Engineer: The target is TPR repeat-containing protein 08 from Orientia tsutsugamushi, and the site is a mostly helical surface. The binder is a nanobody.

Target sequence: MLPLILISRIKYKPDLAEAYMNKGNVLNELGQHQEAIKKFNLAIKYKPGLIAPYIRDILKKLEMQ

Starting nanobody: EVQLLESGGGEVQPGGSLRLSCAASGFTLSDYIMSWYRQAPGKQREWVSTIMPDGSTDYAESVKGRFTISRDNAKNTLYLQMSSLRAEDTAVYYCAKIDLLIGPRLTLSASWGQGTLVTVKP

Modelled complex:
Amino acid sequence: MLPLILISRIKYKPDLAEAYMNKGNVLNELGQHQEAIKKFNLAIKYKPGLIAPYIRDILKKLEMQ
Amino acid sequence: EVQLLESGGGEVQPGGSLRLSCAASGFTLSDYIMSWYRQAPGKQREWVSTIMPDGSTDYAESVKGRFTISRDNAKNTLYLQMSSLRAEDTAVYYCAKIDLLIGPRLTLSASWGQGTLVTVKP
């Protein structure tokens, strides 16, 4: 994954995505879950590969609810 | 307050087309994973399609090539263009806003619309 990301000219996105992930993790540890969700959604916007391998499994959990 | 209002359902002949709409309020639609689900009478709810915040899309195999998910960010509205409709596409279609909490374990929830009925005549 990492070589393709570098080759894909992700310089416009990768530092920002990692920063949003880090902010989301800190907000989670502080119990601010709704604000963490917002930061994780921004991270996904800039680096969708964070959850792309798992997205179908995630979405199928909602079928059973 | 999050609200999702589906519309555009109706009756259609086999092979026909419909476009479903989901007007969103209370959040910026393009910042979230947005999905369509459907539920036929007596069946389990089924994932249909998803659009990611970056605009990338994915589809259940049963609808691939026939359905297209899209959005209009200026109108804060999600769409599902359905074509080549078949009897098995008859269902209530639901718009969903997907909330993910990424951490040691992924947790998820969804906000759902009330649904719009699509009936494909026999």

Analyst: Every structure and outcome here is computed from a predicted interface rather than measured. Numbering runs sequentially along each chain, with no antibody scheme. Each design is compared with the parent, the best so far.

Engineer: What does Asp31His in CDR1 do?

Analyst: Predicted affinity is about the same, so the start remains the parent. Neither version is placed reliably on the target, leaving no contacts to compare.

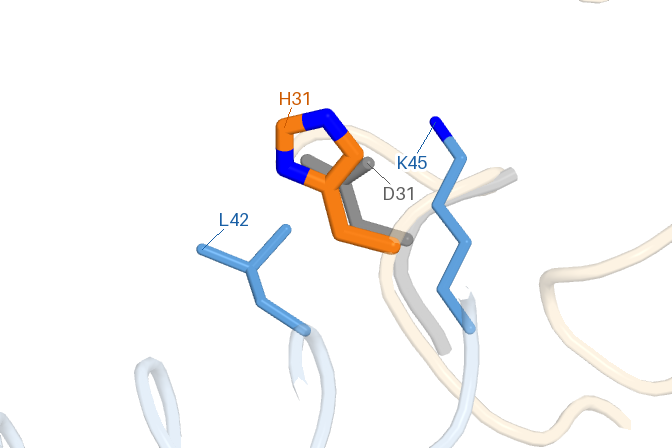
Asp31His, with the old side chain gray, the new one orange, and target Leu42 and Lys45 blue. In every panel, a dashed line is a polar contact in that particular model; the description keeps to bonds found in a majority of the models.

Engineer: And Tyr32Trp/Leu108Phe, in CDR1 and CDR3?

Analyst: This design is predicted to bind better and becomes the parent. A credible pose emerges, with Trp32 against target Ile37, Lys38 and Asn41, and Phe108 against target Ile58, Lys61 and Leu62. The larger side chains may bury more nonpolar surface, though neither can be credited alone.

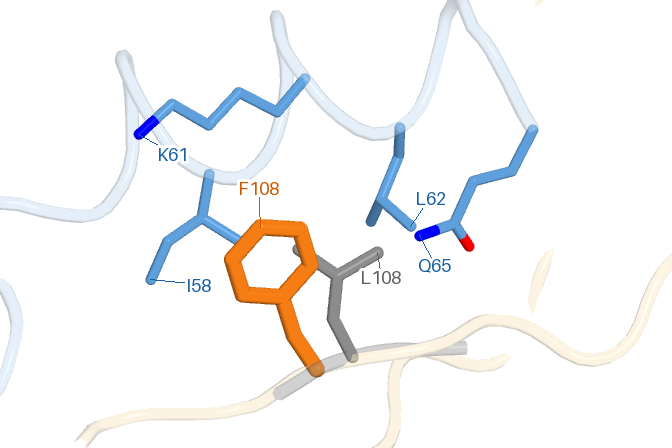
Leu108Phe with target Ile58, Lys61, Leu62 and Gln65.

Engineer: What about Ala110Tyr in CDR3?

Analyst: Predicted affinity is far lower. Ala110 rests against target Leu62, and with tyrosine the pose becomes uncertain. There is probably too little room for a ring.

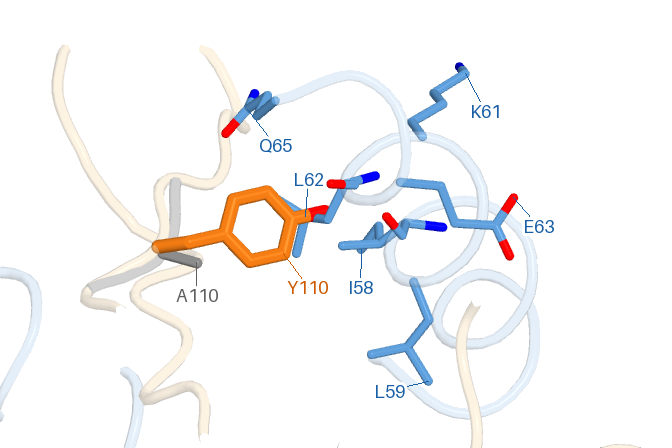
Ala110Tyr laid onto the parent's pose, with target Ile58, Leu59, Lys61 and Leu62.

Engineer: How does Asp58Lys/Leu101Val fare, in CDR2 and CDR3?

Analyst: It is predicted to bind far worse, with no dependable pose. In the parent, Asp58 forms a salt bridge with target Arg56, while Leu101 meets target Asn28, Ile37 and Phe40. Lysine would bring like charges together and valine has less reach, so either could be responsible.

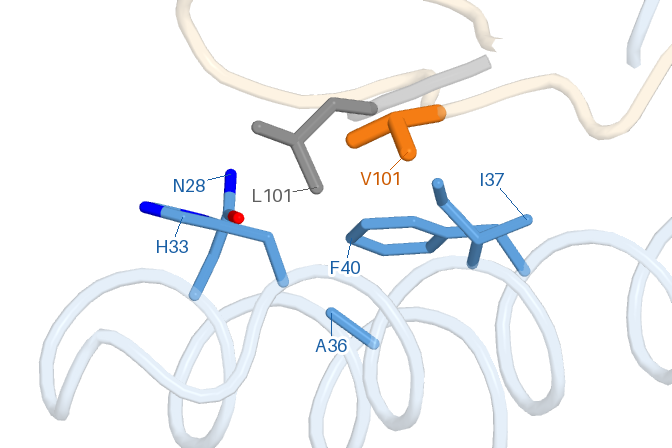
Leu101Val with target Asn28, His33, Ala36, Ile37 and Phe40.

Engineer: What happens with Leu101Gly/Ile102Ala in CDR3?

Analyst: Predicted affinity is lower. Gly101 only grazes target Ile37, and Ala102 keeps target Phe40 but loses Met21. Binder Asp99 also parts from Ile37. Trimming both side chains likely leaves this hydrophobic patch poorly covered.

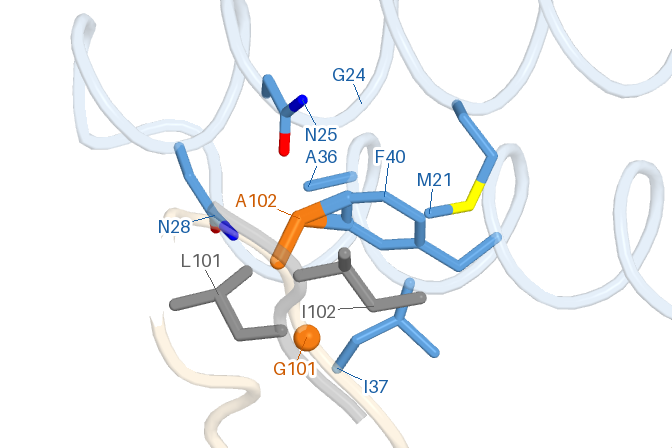
Leu101Gly/Ile102Ala with target Met21, Asn28, Ile37 and Phe40.

Engineer: And Asp31Val/Ala110Gln?

Analyst: The pair is predicted to bind far worse, and its placement is unreliable. Asp31 only brushes target Asn41 in the parent, whereas Ala110 sits against target Leu62. Crowding at 110 would fit both glutamine and tyrosine, although valine may contribute.

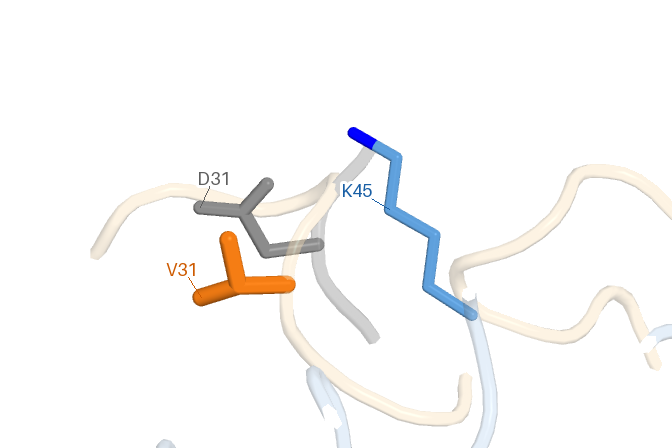
Asp31Val with target Lys45.

Engineer: What about Tyr59Ile/Ser109Val, in CDR2 and CDR3?

Analyst: Predicted affinity is far lower, and no clear pose remains. The parent's Tyr59 hydrogen-bonds to target Arg56 through its backbone, and Ser109 hardly reaches target Leu62 and Gln65. These contacts don't explain so large a loss.

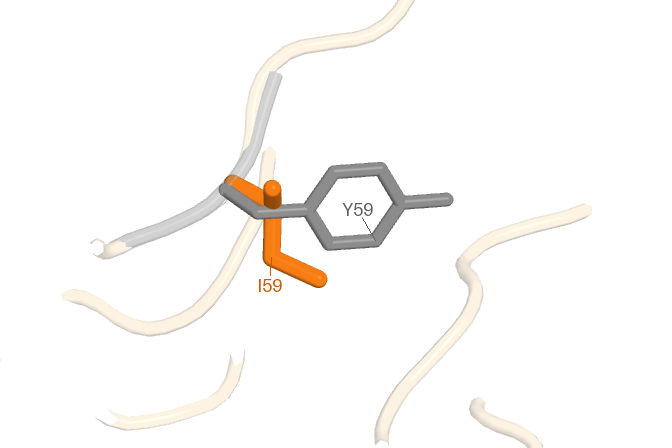
Tyr59Ile, with no target residue close enough to draw.

Engineer: What does Leu101Gly do alone?

Analyst: It is predicted to bind worse. Leucine's packing against target Asn28, Ile37 and Phe40 gives way to a faint contact with Asn41, and binder Asp99 again loses Ile37. Glycine removes nonpolar surface and may also loosen the loop.

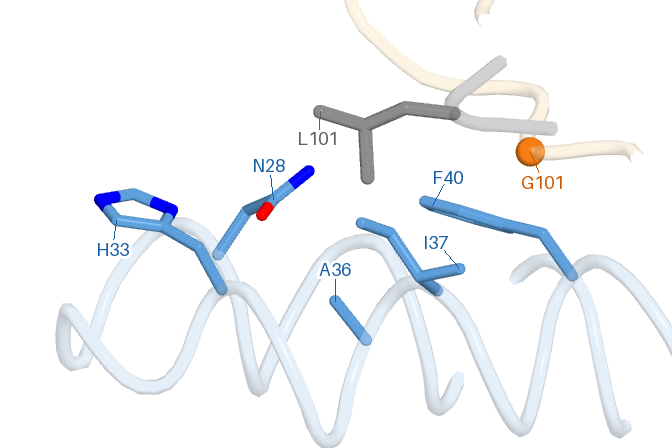
Leu101Gly with target Asn28, His33, Ala36, Ile37 and Phe40.

Engineer: And Leu100Tyr/Ile102Ala, in the same loop?

Analyst: Predicted affinity is lower. Leu100 lies against target Ile51 and Ile58; tyrosine keeps Ile51 and trades Ile58 for Met21, Phe40 and Ile44. Ala102 retains target Phe40, loses Met21 and gains a backbone hydrogen bond to Asn28. Elsewhere, binder Ile33 gains target Ile44, but binder Leu101 and Leu106 lose target Asn28 and Ile58, respectively. The new contacts apparently don't repay the losses.

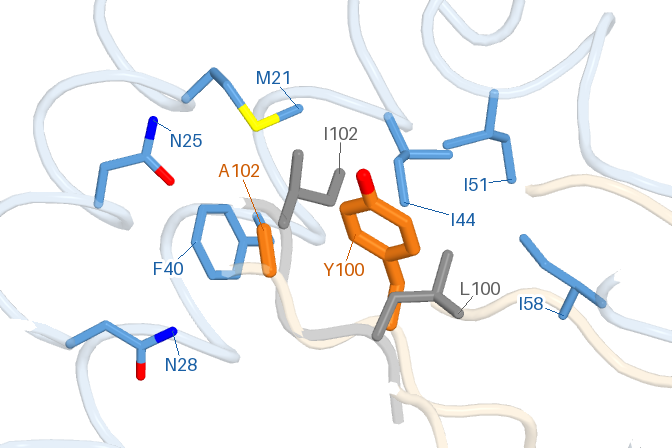
Leu100Tyr/Ile102Ala with target Met21, Asn28, Phe40, Ile44, Ile51 and Ile58.

Engineer: How does Gly103Arg in CDR3 fare?

Analyst: Predicted affinity is far higher, making this the parent. Glycine scarcely meets target Asn25. Arginine forms a salt bridge with target Glu18, hydrogen-bonds to Asn22 and lies along Met21, Asn25 and Phe40. Its backbone bonds to target Asn28, which binder Leu101 releases. Arginine seems to suit a nonpolar stretch with an acidic residue at its end.

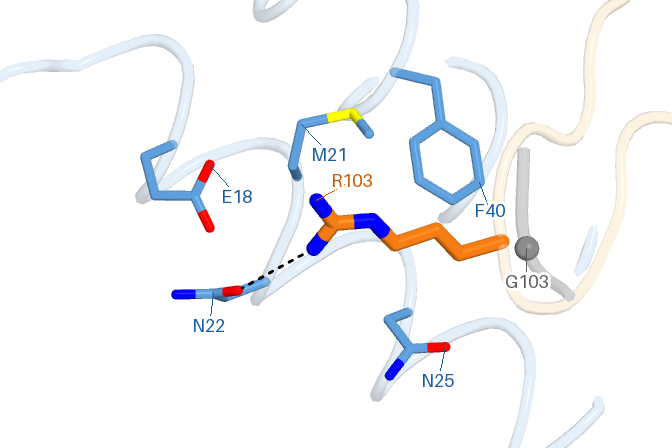
Gly103Arg with target Glu18, Met21, Asn22, Asn25 and Phe40.

Engineer: What about Ser35Tyr/Leu100Ile, in CDR1 and CDR3?

Analyst: That design is predicted to bind far worse and cannot be placed with confidence. In the parent, Ser35 skims target Leu59 and Leu100 contacts target Ile51 and Ile58. Tyrosine might crowd the interface, or isoleucine's earlier branch might fit poorly.

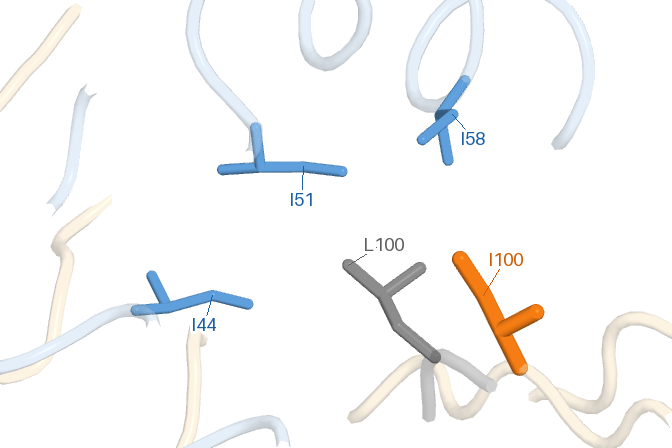
Leu100Ile laid onto the parent's pose, with target Ile44, Ile51 and Ile58.

Engineer: And Trp32Tyr by itself?

Analyst: Predicted affinity is lower. Tyrosine keeps target Lys38 and Asn41 but loses Ile37. That hydrophobic contact seems to matter more here than the salt bridge gained between binder Asp31 and target Lys45.

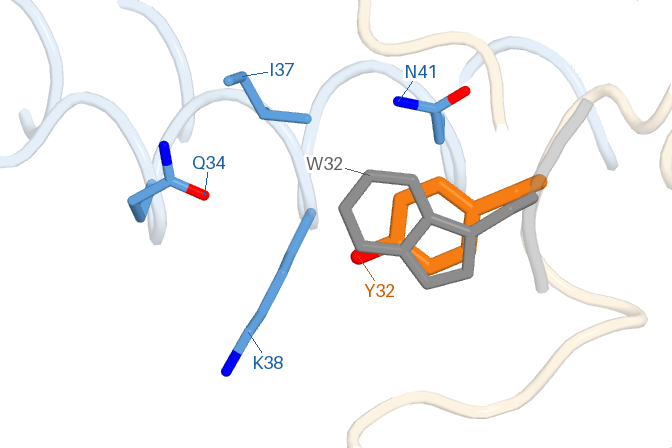
Trp32Tyr with target Gln34, Ile37, Lys38 and Asn41.

Engineer: What happens with Arg103Gly/Leu106Ile in CDR3?

Analyst: It is predicted to bind far worse. Arginine's network shrinks to a glancing contact with target Asn25, and residue 106 moves from target Ile51 and Ile58 to Tyr54. Binder Asp31 gains the salt bridge to target Lys45. Given arginine's effect alone, its removal probably dominates.

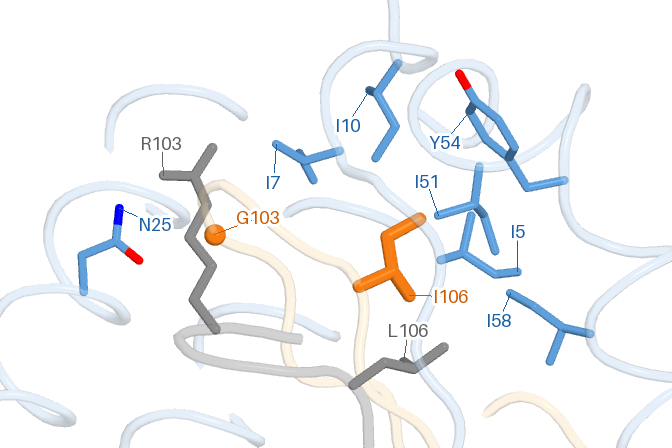
Arg103Gly/Leu106Ile with target Asn25, Ile51, Tyr54 and Ile58.

Engineer: And Met52Leu/Leu106Val, in CDR2 and CDR3?

Analyst: Predicted affinity is higher, and both edits carry forward. Met52 only skirts target Ile44, Ile51 and Ile55, whereas leucine settles against Ile51. Val106 keeps target Ile58 and exchanges Ile51 for Tyr54.

Binder Ile33 and Leu100 gain target Ile44 and Phe40, respectively, and binder Arg45 hydrogen-bonds to the backbone of target Leu62. Binder Thr50 and Ile102 lose target Leu59 and Ile44, and Arg103 loses its backbone bond to target Asn28. The shorter side chains may let the interface reseat, but their effects aren't separated.

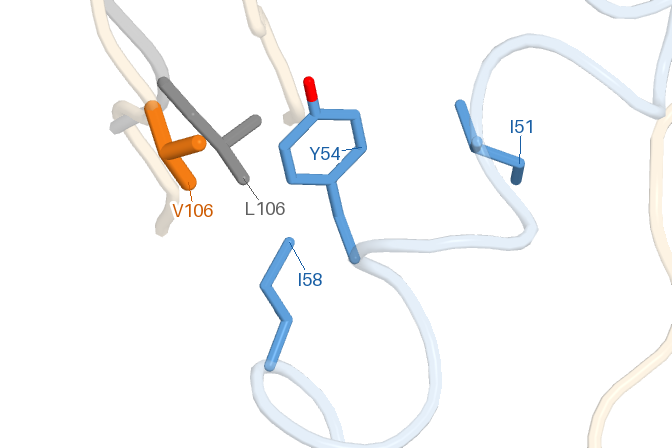
Leu106Val with target Ile51, Tyr54 and Ile58.

Engineer: How does Trp32Tyr/Phe108Leu fare?

Analyst: It is predicted to bind better and becomes the parent. Tyr32 keeps target Ile37 but loses Asn41, while Leu108 keeps target Ile58 and Leu62 but loses Lys61. Binder Gln44, Thr50 and Leu52 gain target Glu63, Leu59 and Ala52, respectively. Binder Ile33 loses target Ile44, and binder Tyr37 and Arg45 lose target Glu63.

Unlike Trp32Tyr alone in the earlier parent, this design preserves the packing between residue 32 and target Ile37. That may help explain the different outcome, though neither edit is isolated here.

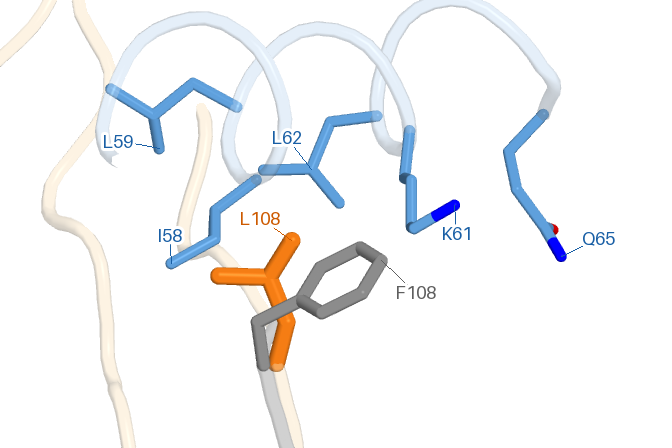
Phe108Leu with target Ile58, Leu59, Lys61, Leu62 and Gln65.

Engineer: What about Leu101Val/Pro104Leu in CDR3?

Analyst: Predicted affinity is far lower, and the pose is in doubt. The parent's Leu101 nestles among target Asn28, His33, Ala36, Ile37 and Phe40, with Pro104 against target Glu29. Valine may underfill that space, and losing proline may relax the loop.

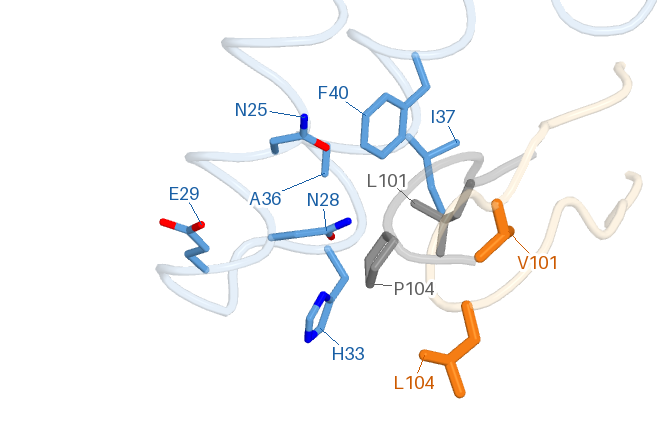
Leu101Val/Pro104Leu with target Asn28, Glu29, His33, Ile37 and Phe40.

Engineer: And Leu101Tyr/Ile102Ala?

Analyst: This design is predicted to bind far worse, without a trustworthy pose. Tyrosine may be too bulky for leucine's niche, while alanine would reduce the packing Ile102 makes with target Met21, Phe40 and Ile44.

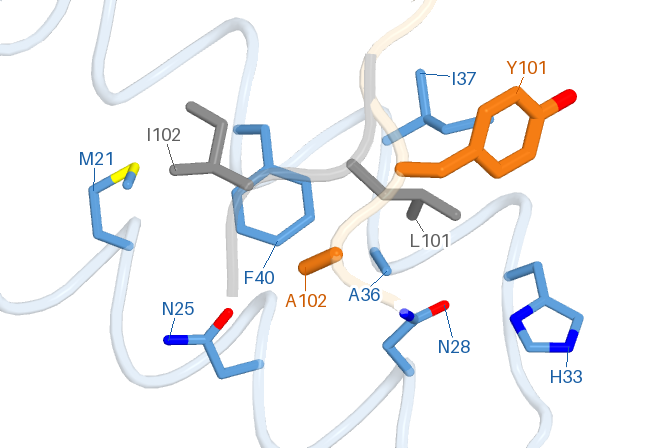
Leu101Tyr/Ile102Ala with target Met21, Asn28, His33, Ile37 and Phe40.

Engineer: Which design ranks best overall?

Analyst: The one carrying Met52Leu/Gly103Arg/Leu106Val, with positions 32 and 108 back at their starting residues. It is predicted to bind far better than the start, with a confidently modelled interface.

Its sequence: EVQLLESGGGEVQPGGSLRLSCAASGFTLSDYIMSWYRQAPGKQREWVSTILPDGSTDYAESVKGRFTISRDNAKNTLYLQMSSLRAEDTAVYYCAKIDLLIRPRVTLSASWGQGTLVTVKP

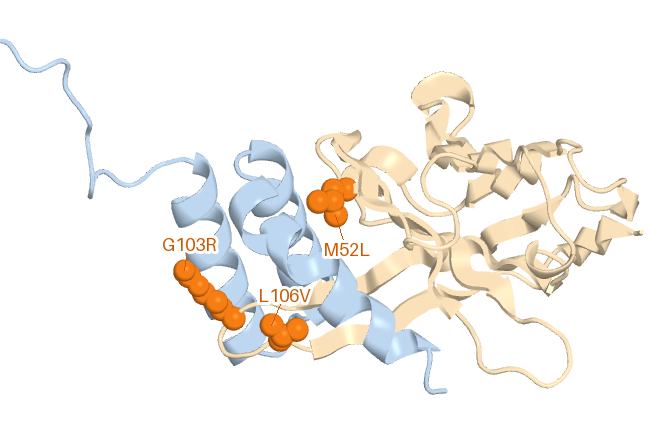
The whole final complex, with the target pale blue, the binder pale orange and side chains that differ from the start as orange spheres.

Engineer: So what does this target want from a binder?

Analyst: The predictions favor a CDR3 that covers the target's hydrophobic helical surface with well-fitted aliphatic side chains: Leu100 on target Ile51, Leu101 on Ile37 and Phe40, and Ile102 on Met21, Phe40 and Ile44. Arg103 has the strongest support from a single edit, combining packing with a salt bridge to target Glu18.

Around that core, they favor an aromatic residue at 32 that reaches target Ile37, Leu52 paired with Val106, and a hydrophobic residue at 108 with a small Ala110 against target Leu62. Binder Asp58 complements target Arg56, while framework Tyr37, Trp47 and Trp112 cover the area around target Leu59 and Leu62.

They disfavor glycine at 101 or 103 and tyrosine at 110. Other replacements for Leu101, along with Ile102Ala, Asp58Lys and changes to Leu100, also look unfavorable, though that evidence comes only from paired edits.